# Nanobody design against a Bacillales group-specific protein

The nanobody covers a mixed surface on its target, a group-specific protein from Bacillales. Helices bearing aromatic and glutamate side chains lie beside hydrophobic strand residues and loops, one of them rich in aspartate.

Target sequence: MFTVDNYIGSVKTNLEKQSDLLVSNLKRIFAYNFSTDIELLDFSAFIEPTRFELSIRMFSMDKEANEVFYGGNDTTVFAGSEEILPEIEYHQLNDGQLDDFFEFYEQNEETLFPQEQKVFTDWFSQCWKKAGGASLNLPSYFVFHDDYKSYDLNNNEWIDDEEKWS

Starting nanobody: EVQLVESGGGLVQAGGFLRLSCELRGSTFDDPAMAWFRQAPGKEREFVAGMKKNTYYAEFVKGRFTISRDNAKSTVYLQMSSLKPEDTAIYFCARSFFMASNFNSENFYYWGRGTQVTVSS

The predicted pose of the binder on its target:
């Protein structure tokens, strides 16, 4: 039997199993010598919801919504993008349950989606803060890939994605 | 209950144009990821065009088709021009789960019944 509380609790538990890895990767990245052309960091979550798969990639960006690349000779300078969480499974189903689960999801979508979004966002924000992200002094956002809204990690608020580029 | 209702298909001569419409009913969320897929007889369903914040097009349709949406009408459109006989297929509208990051057909649980497009030479 599927319930909202059990699903959300499962997602939270699975994400928490990955917290130490995420914090470790973020700490390593926050020690990089970032190119001066970088004006913000975009942490994009890539999700395959029918397989319950999540990965996260950091993109270094300018204010014109371009990924920054470094073509110089200083091998200590970072630009571009980097995977910070390899693909993980954030929920598990028994064999043959997939159709029944997505019927449950459809019937409860109005309740599930906001809680699901909050669980991912709160988890990432907590790891980002624990890794020292606030001390980086670089605008930083968590976004579900290609979504209209981004979460401002420094100010702890959702913004329209277009506001990052102004 | 989420429902997708396609319309605008039909018979058209090569070089012609059609506008497909897909009305999203029963959803309270703004701006879901939406896509058009097509399936020709004896072939697998294939991605045509999709949009979330950005628009995406399959290689074979770039420059000929335009995906757009009217959120006030909860409707997604596929404007098709320069139609070729190879475009003959059933066209399906689909909505992804809000969290999905790509337009793989497996990430679309909500599908319309499809609308037939037939392009004669």
């Amino acid at each position: 039997m599927f319930t909202v509380d059990n699903y959300i609790g499962s997602v939270k538990t699975n994400l928490e199993k990955q917290s130490d890895l995420l914090v470790s990767n973020l700490k390593r990245i926050f020690a990089y010598n970032f190119s001066t052309d970088i004006e913000l960091l975009d942490f994009s979550a890539f999700i395959e919801p029918t397989r319950f798969e999540l990965s996260i990639r950091m993109f270094s960006m300018d204010k014109e919504a371009n990924e920054v690349f470094y073509g110089g000779n200083d091998t200590t300078v970072f630009a571009g993008s980097e995977e910070i969480l390899p693909e993980i499974e954030y929920h598990q189903l028994n064999d043959g349950q997939l159709d029944d689960f997505f019927e449950f999801y459809e019937q409860n979508e109005e309740t599930l989606f906001p809680q699901e979004q909050k669980v991912f966002t709160d988890w990432f924000s907590q790891c980002w803060k624990k890794a020292g992200g606030a001390s980086l002094n670089l605008p930083s956002y968590f976004v579900f890939h290609d979504d209209y809204k981004s979460y401002d990690l420094n100010n702890n608020e959702w913004i329209d994605d277009e506001e990052k580029w102004s | 209950e989420v429902q997708l209702v396609e319309s605008g298909g039909g018979l058209v001569q090569a070089g012609g144009f059609l506008r497909l419409s897909c009305e999203l009913r029963g959803s309270t969320f703004d701006d879901p990821a939406m896509a058009w897929f097509r399936q020709a007889p004896g072939k697998e369903r294939e991605f045509v065009a999709g949009m979330k914040k950005n628009t995406y097009y399959a290689e074979f349709v770039k420059g000929r088709f335009t995906i757009s949406r009217d959120n006030a009408k909860s409707t997604v459109y596929l404007q098709m021009s320069s139609l070729k006989p190879e475009d003959t297929a059933i066209y399906f509208c689909a909505r992804s789960f809000f969290m999905a990051s790509n337009f793989n057909s497996e990430n679309f649980y909500y599908w319309g019944r499809g609308t037939q497009v037939t392009v004669s030479s």

Numbering runs sequentially along each chain and follows no antibody scheme. At the start, the binder's CDR3 lies across target F46 to T50 and the helical face from F102 to F120, while CDR2 meets the target loop from H145 to Y148.

Nothing here is measured: the structures are predicted, and each outcome comes from comparing modelled interfaces. Every design applies its swaps to the incumbent, the best binder so far.

1. F98->G/M99->L is predicted to bind better and becomes the incumbent. In CDR3, binder F98 rests against target E109 and F113, whereas glycine only grazes the helix. Leucine at 99 keeps methionine's contacts with target I47, F113, F120 and F144 and adds E116 and Q117. Removing the ring may let the loop settle into this largely hydrophobic pocket, though the effects of the two swaps cannot be separated.

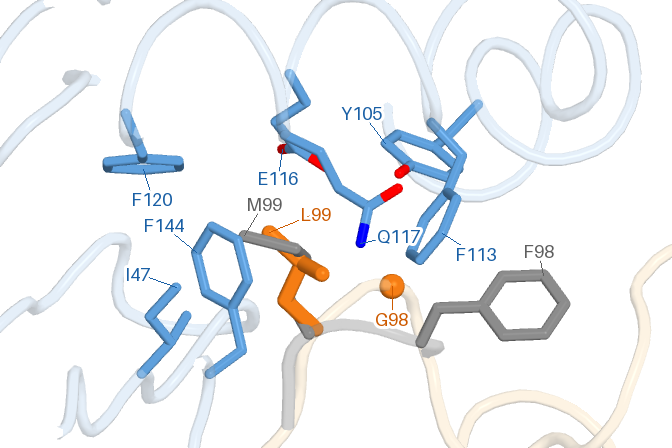
F98->G/M99->L near target I47, F113 and F144, with old side chains gray, new ones orange and target residues blue. Dashes in these pictures mark polar contacts in a single prediction; only those that persist from model to model count as bonds in the text.

2. With F97->G/L99->F, predicted binding is far worse, and the binder has no reliable placement. In the incumbent, binder F97 nestles among target P49, F101, F102 and Y105. Glycine would leave that ring-lined patch uncovered, although the larger side chain at 99 could also contribute.

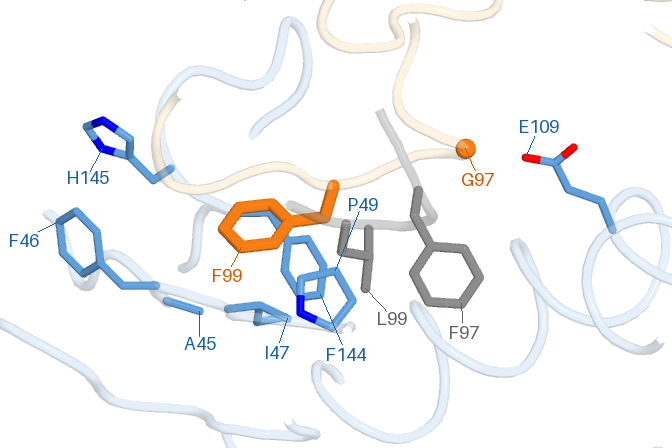
F97->G/L99->F overlaid on the earlier pose, near target I47, P49 and F144.

3. F97->I/N104->Y/Y109->F is also expected to bind far worse, and yields no trustworthy complex. Before these CDR3 swaps, binder N104 brushes target E48 and binder Y109 lies against target F102 and E106. Isoleucine keeps position 97 hydrophobic but lacks a flat ring, so shape may matter there, if the other swaps are not the cause.

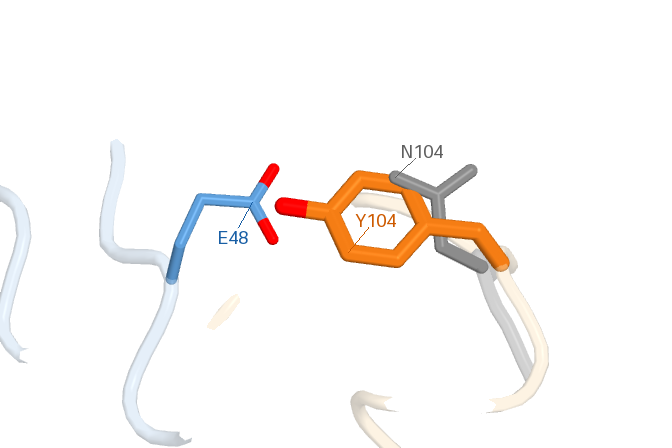
N104->Y overlaid on the earlier pose, beside target E48.

4. The prediction for F97->E/N107->S is far worse binding, with no dependable pose. Glutamate would bring a charge to the nonpolar patch, near target E106 and E109. Serine may be too short to reproduce the hydrogen bonds from binder N107 to both target E48 and T50.

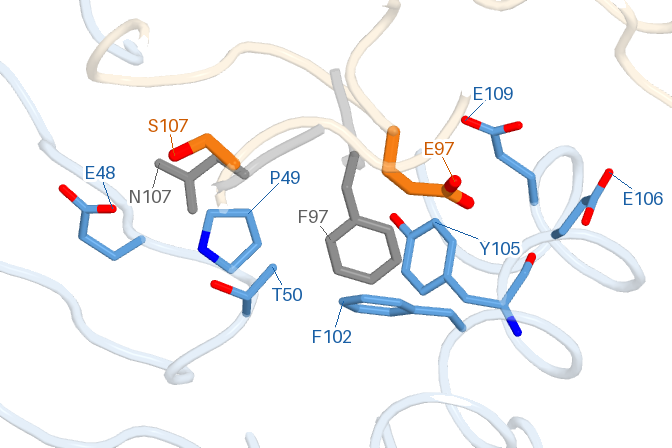
F97->E/N107->S set on the earlier pose, with target E48, P49, T50 and Y105.

5. F97->Q/Y110->R likewise binds far worse in the model, leaving the docking uncertain. Glutamine is neutral but polar, and arginine replaces a binder ring that leans on target E106. Every design so far that replaces binder F97 has lost its pose, which suggests that this ring is an anchor, although it never changes alone.

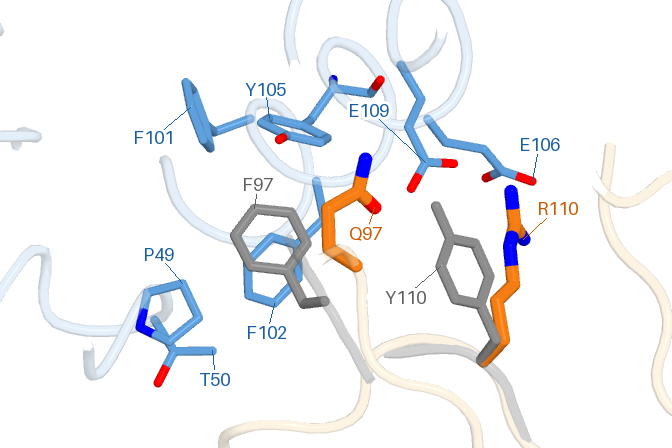
F97->Q/Y110->R set on the earlier pose, with target P49, F102, Y105 and E106.

6. P32->Y/N102->S improves predicted binding, and both swaps carry forward. In CDR1, proline has no lasting contact, whereas tyrosine reaches the helix, hydrogen bonding to target E109 and laying its ring against F113. Binder S102 preserves asparagine's hydrogen bond to target E48, and binder K52 gains a salt bridge to target D147. Tyrosine plausibly helps by serving an acid and an aromatic neighbour at once.

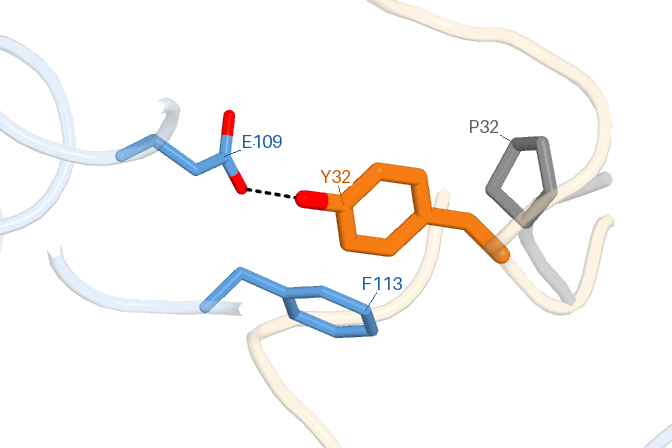
P32->Y beside target E109 and F113.

7. S27->G/G98->E is predicted to bind worse, so design 6 stays. Position 27 in CDR1 has no stable contact in either form. The new glutamate presses on target F113, while binder D31 and Y32 lose their contact with that ring. A side chain at 98 may therefore compete with CDR1 for the same surface.

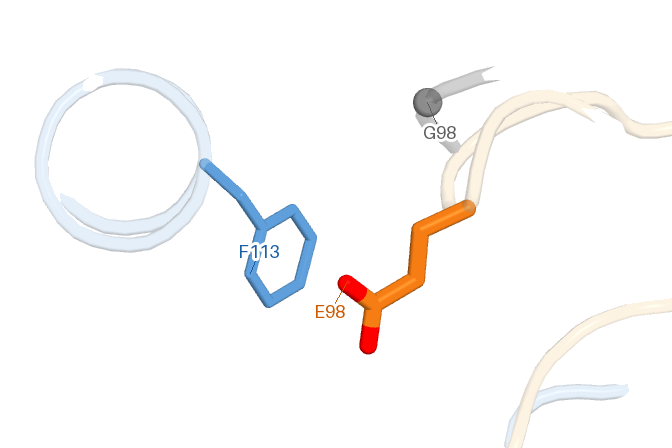
G98->E beside target F113, with the old binder overlaid on the new pose.

8. For R95->E/L99->I, computed binding is far worse and no convincing complex forms. Binder R95, at the base of CDR3, makes a salt bridge with target E109 in the incumbent. Reversing its charge would put two acids together, a likelier cause than exchanging leucine for its isomer in the pocket.

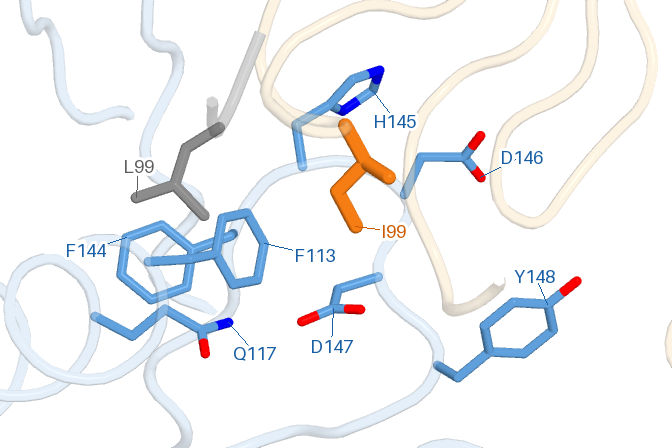
L99->I placed on the earlier pose, near target F113, Q117 and F144.

9. D30->A/Y32->H/G98->L/L99->Y gives worse predicted binding. Binder position 30 only skims target Y148 either way. Histidine at 32 loses the hydrogen bond to target E109 and the contact with F113, which binder L98 now touches. Binder Y99 hydrogen bonds to target Q117 but no longer reaches F120, and binder K52 loses its bridge to target D147. As in design 7, a side chain at 98 coincides with CDR1 leaving target F113.

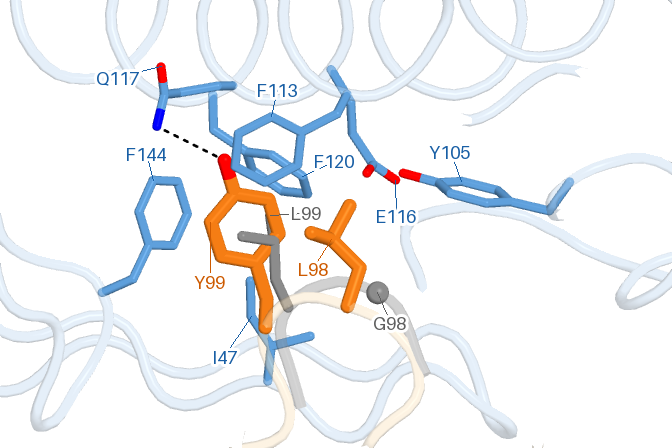
G98->L/L99->Y among target I47, F113, Q117 and F144.

10. Y32->H/L99->I leaves predicted binding about the same, and design 6 remains the incumbent. Here, with glycine at 98, histidine stays against target F113, though the hydrogen bond to E109 is gone. Isoleucine keeps all of leucine's pocket partners and also touches target E116. Its tolerance here points to R95->E as the main problem in design 8.

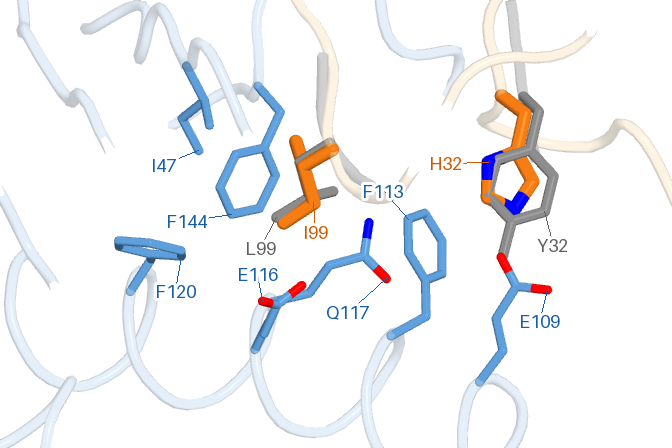
Y32->H/L99->I with target I47, E109, F113 and F144.

11. D31->E/L99->N makes no clear difference to modelled binding and is not kept. Either acid at binder position 31 rests on target F113. Asparagine at 99 gives up target I47, F120 and F144 but hydrogen bonds to Q117 and D147. Polar bonds at the pocket's rim seem able to offset lost hydrophobic contact.

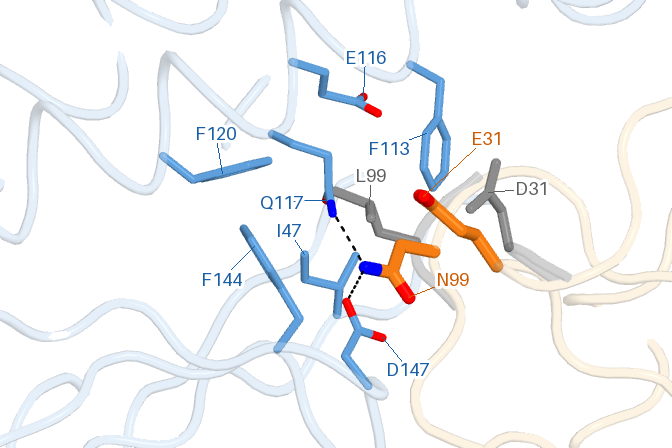
D31->E/L99->N with target F113, Q117 and D147.

12. T28->N/D31->N/Y109->R is predicted to bind better and takes over as incumbent. Binder position 28 stays clear of the target, and N31 touches target F113 as aspartate does. Binder R109 retains tyrosine's contact with target F102 and adds a salt bridge to target E106. That bridge is the most visible explanation, though removing a negative charge at 31 may also suit this acidic face.

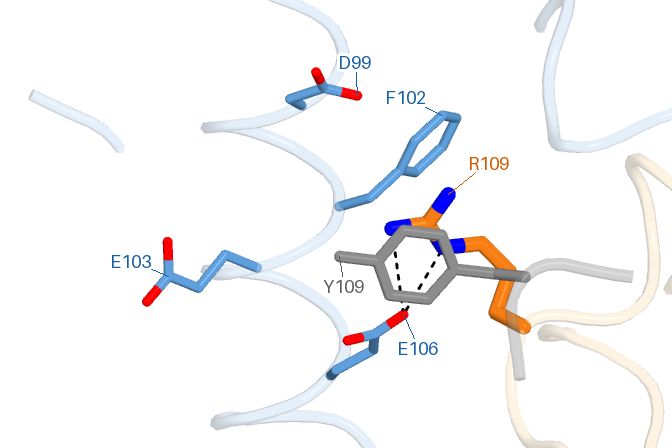
Y109->R among target D99, F102, E103 and E106.

13. Predicted binding improves with L99->F/F103->Y/N104->R/S105->L, and all of these CDR3 swaps are kept. Binder F99 holds leucine's pocket contacts except target F120. Binder R104 turns a glancing contact with target E48 into a salt bridge, despite lying near the like charge of target R51. Binder Y103 just reaches target D146, and L105 has no settled contact. The bridge may drive the gain, and the acceptance of F99 further implicates F97->G in design 2.

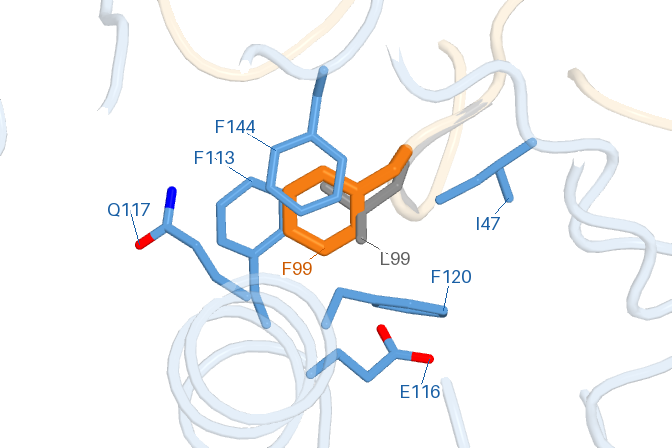
L99->F among target I47, F113, Q117, F120 and F144.

14. Y32->L/F99->M/R104->G/N107->L is expected to bind far worse than design 13. Methionine still fills the pocket, but the other swaps strip polar links: binder 32 loses its hydrogen bond to target E109, 104 its salt bridge to target E48, and 107 its hydrogen bonds to target E48 and T50. Both leucines still touch the target, so nonpolar contact appears a poor substitute beside these acids.

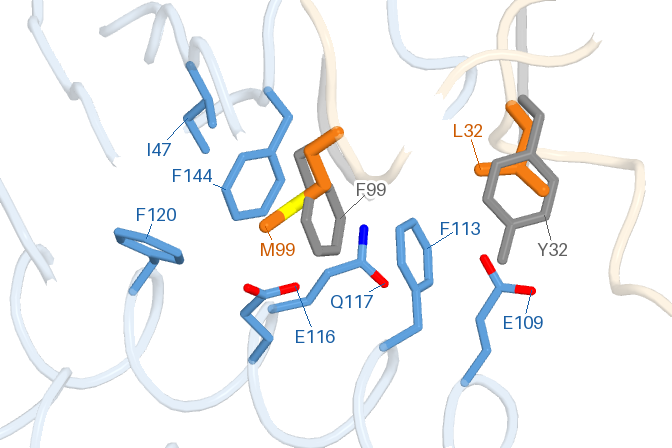
Y32->L/F99->M with target I47, E109, F113 and F144.

15. K53->I/S102->P/N107->S/Y110->N also comes out far worse in predicted binding. In CDR2, isoleucine keeps the backbone hydrogen bond to target D146 but forfeits lysine's salt bridge to D161. Proline cannot donate the hydrogen bond to target E48, and binder S107 holds E48 but drops T50. Binder N110 hydrogen bonds to target E106 in place of E109. The losses probably add up, and no single swap can be blamed.

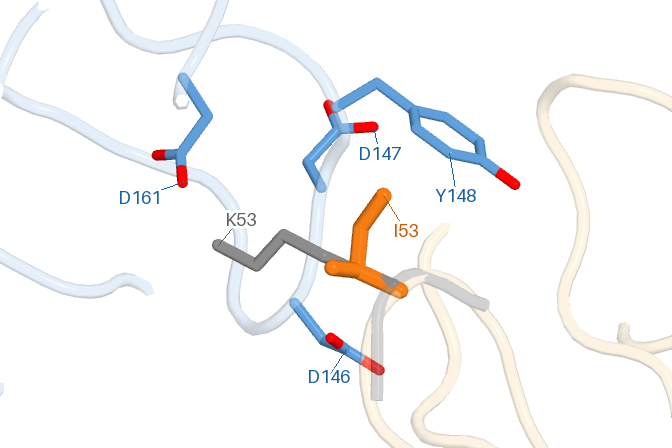
K53->I with target D146, D147, Y148 and D161.

Design 13 is the best overall and is predicted to bind far better than the start. It carries T28->N/D31->N/P32->Y/F98->G/M99->F/N102->S/F103->Y/N104->R/S105->L/Y109->R.

Final nanobody: EVQLVESGGGLVQAGGFLRLSCELRGSNFDNYAMAWFRQAPGKEREFVAGMKKNTYYAEFVKGRFTISRDNAKSTVYLQMSSLKPEDTAIYFCARSFGFASSYRLENFRYWGRGTQVTVSS

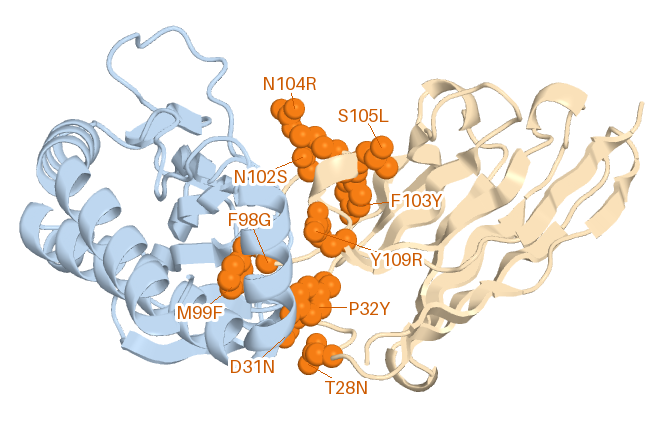
The final complex, with the target pale blue, the binder pale orange and side chains that differ from the start as orange spheres.

The predictions favor an aromatic anchor surrounded by partners for the target's acids. Binder F97 covers target P49, F102 and Y105, next to a glycine at 98 that appears to leave room for CDR1. Binder position 99 is more forgiving: phenylalanine, leucine, isoleucine and even asparagine occur in designs that hold or improve predicted binding.

Around this center, the favored side chains are positive or donate hydrogen bonds. Binder R95 and Y32 meet target E109, binder R109 meets target E106, and binder S102, R104 and N107 gather at target E48. In CDR2, K52 and K53 pair with target D147 and D161. Since swaps always come in groups, these individual roles are inferred. The predictions argue against replacing binder F97, reversing the charge at 95, adding a side chain at 98, or removing several of the polar links together.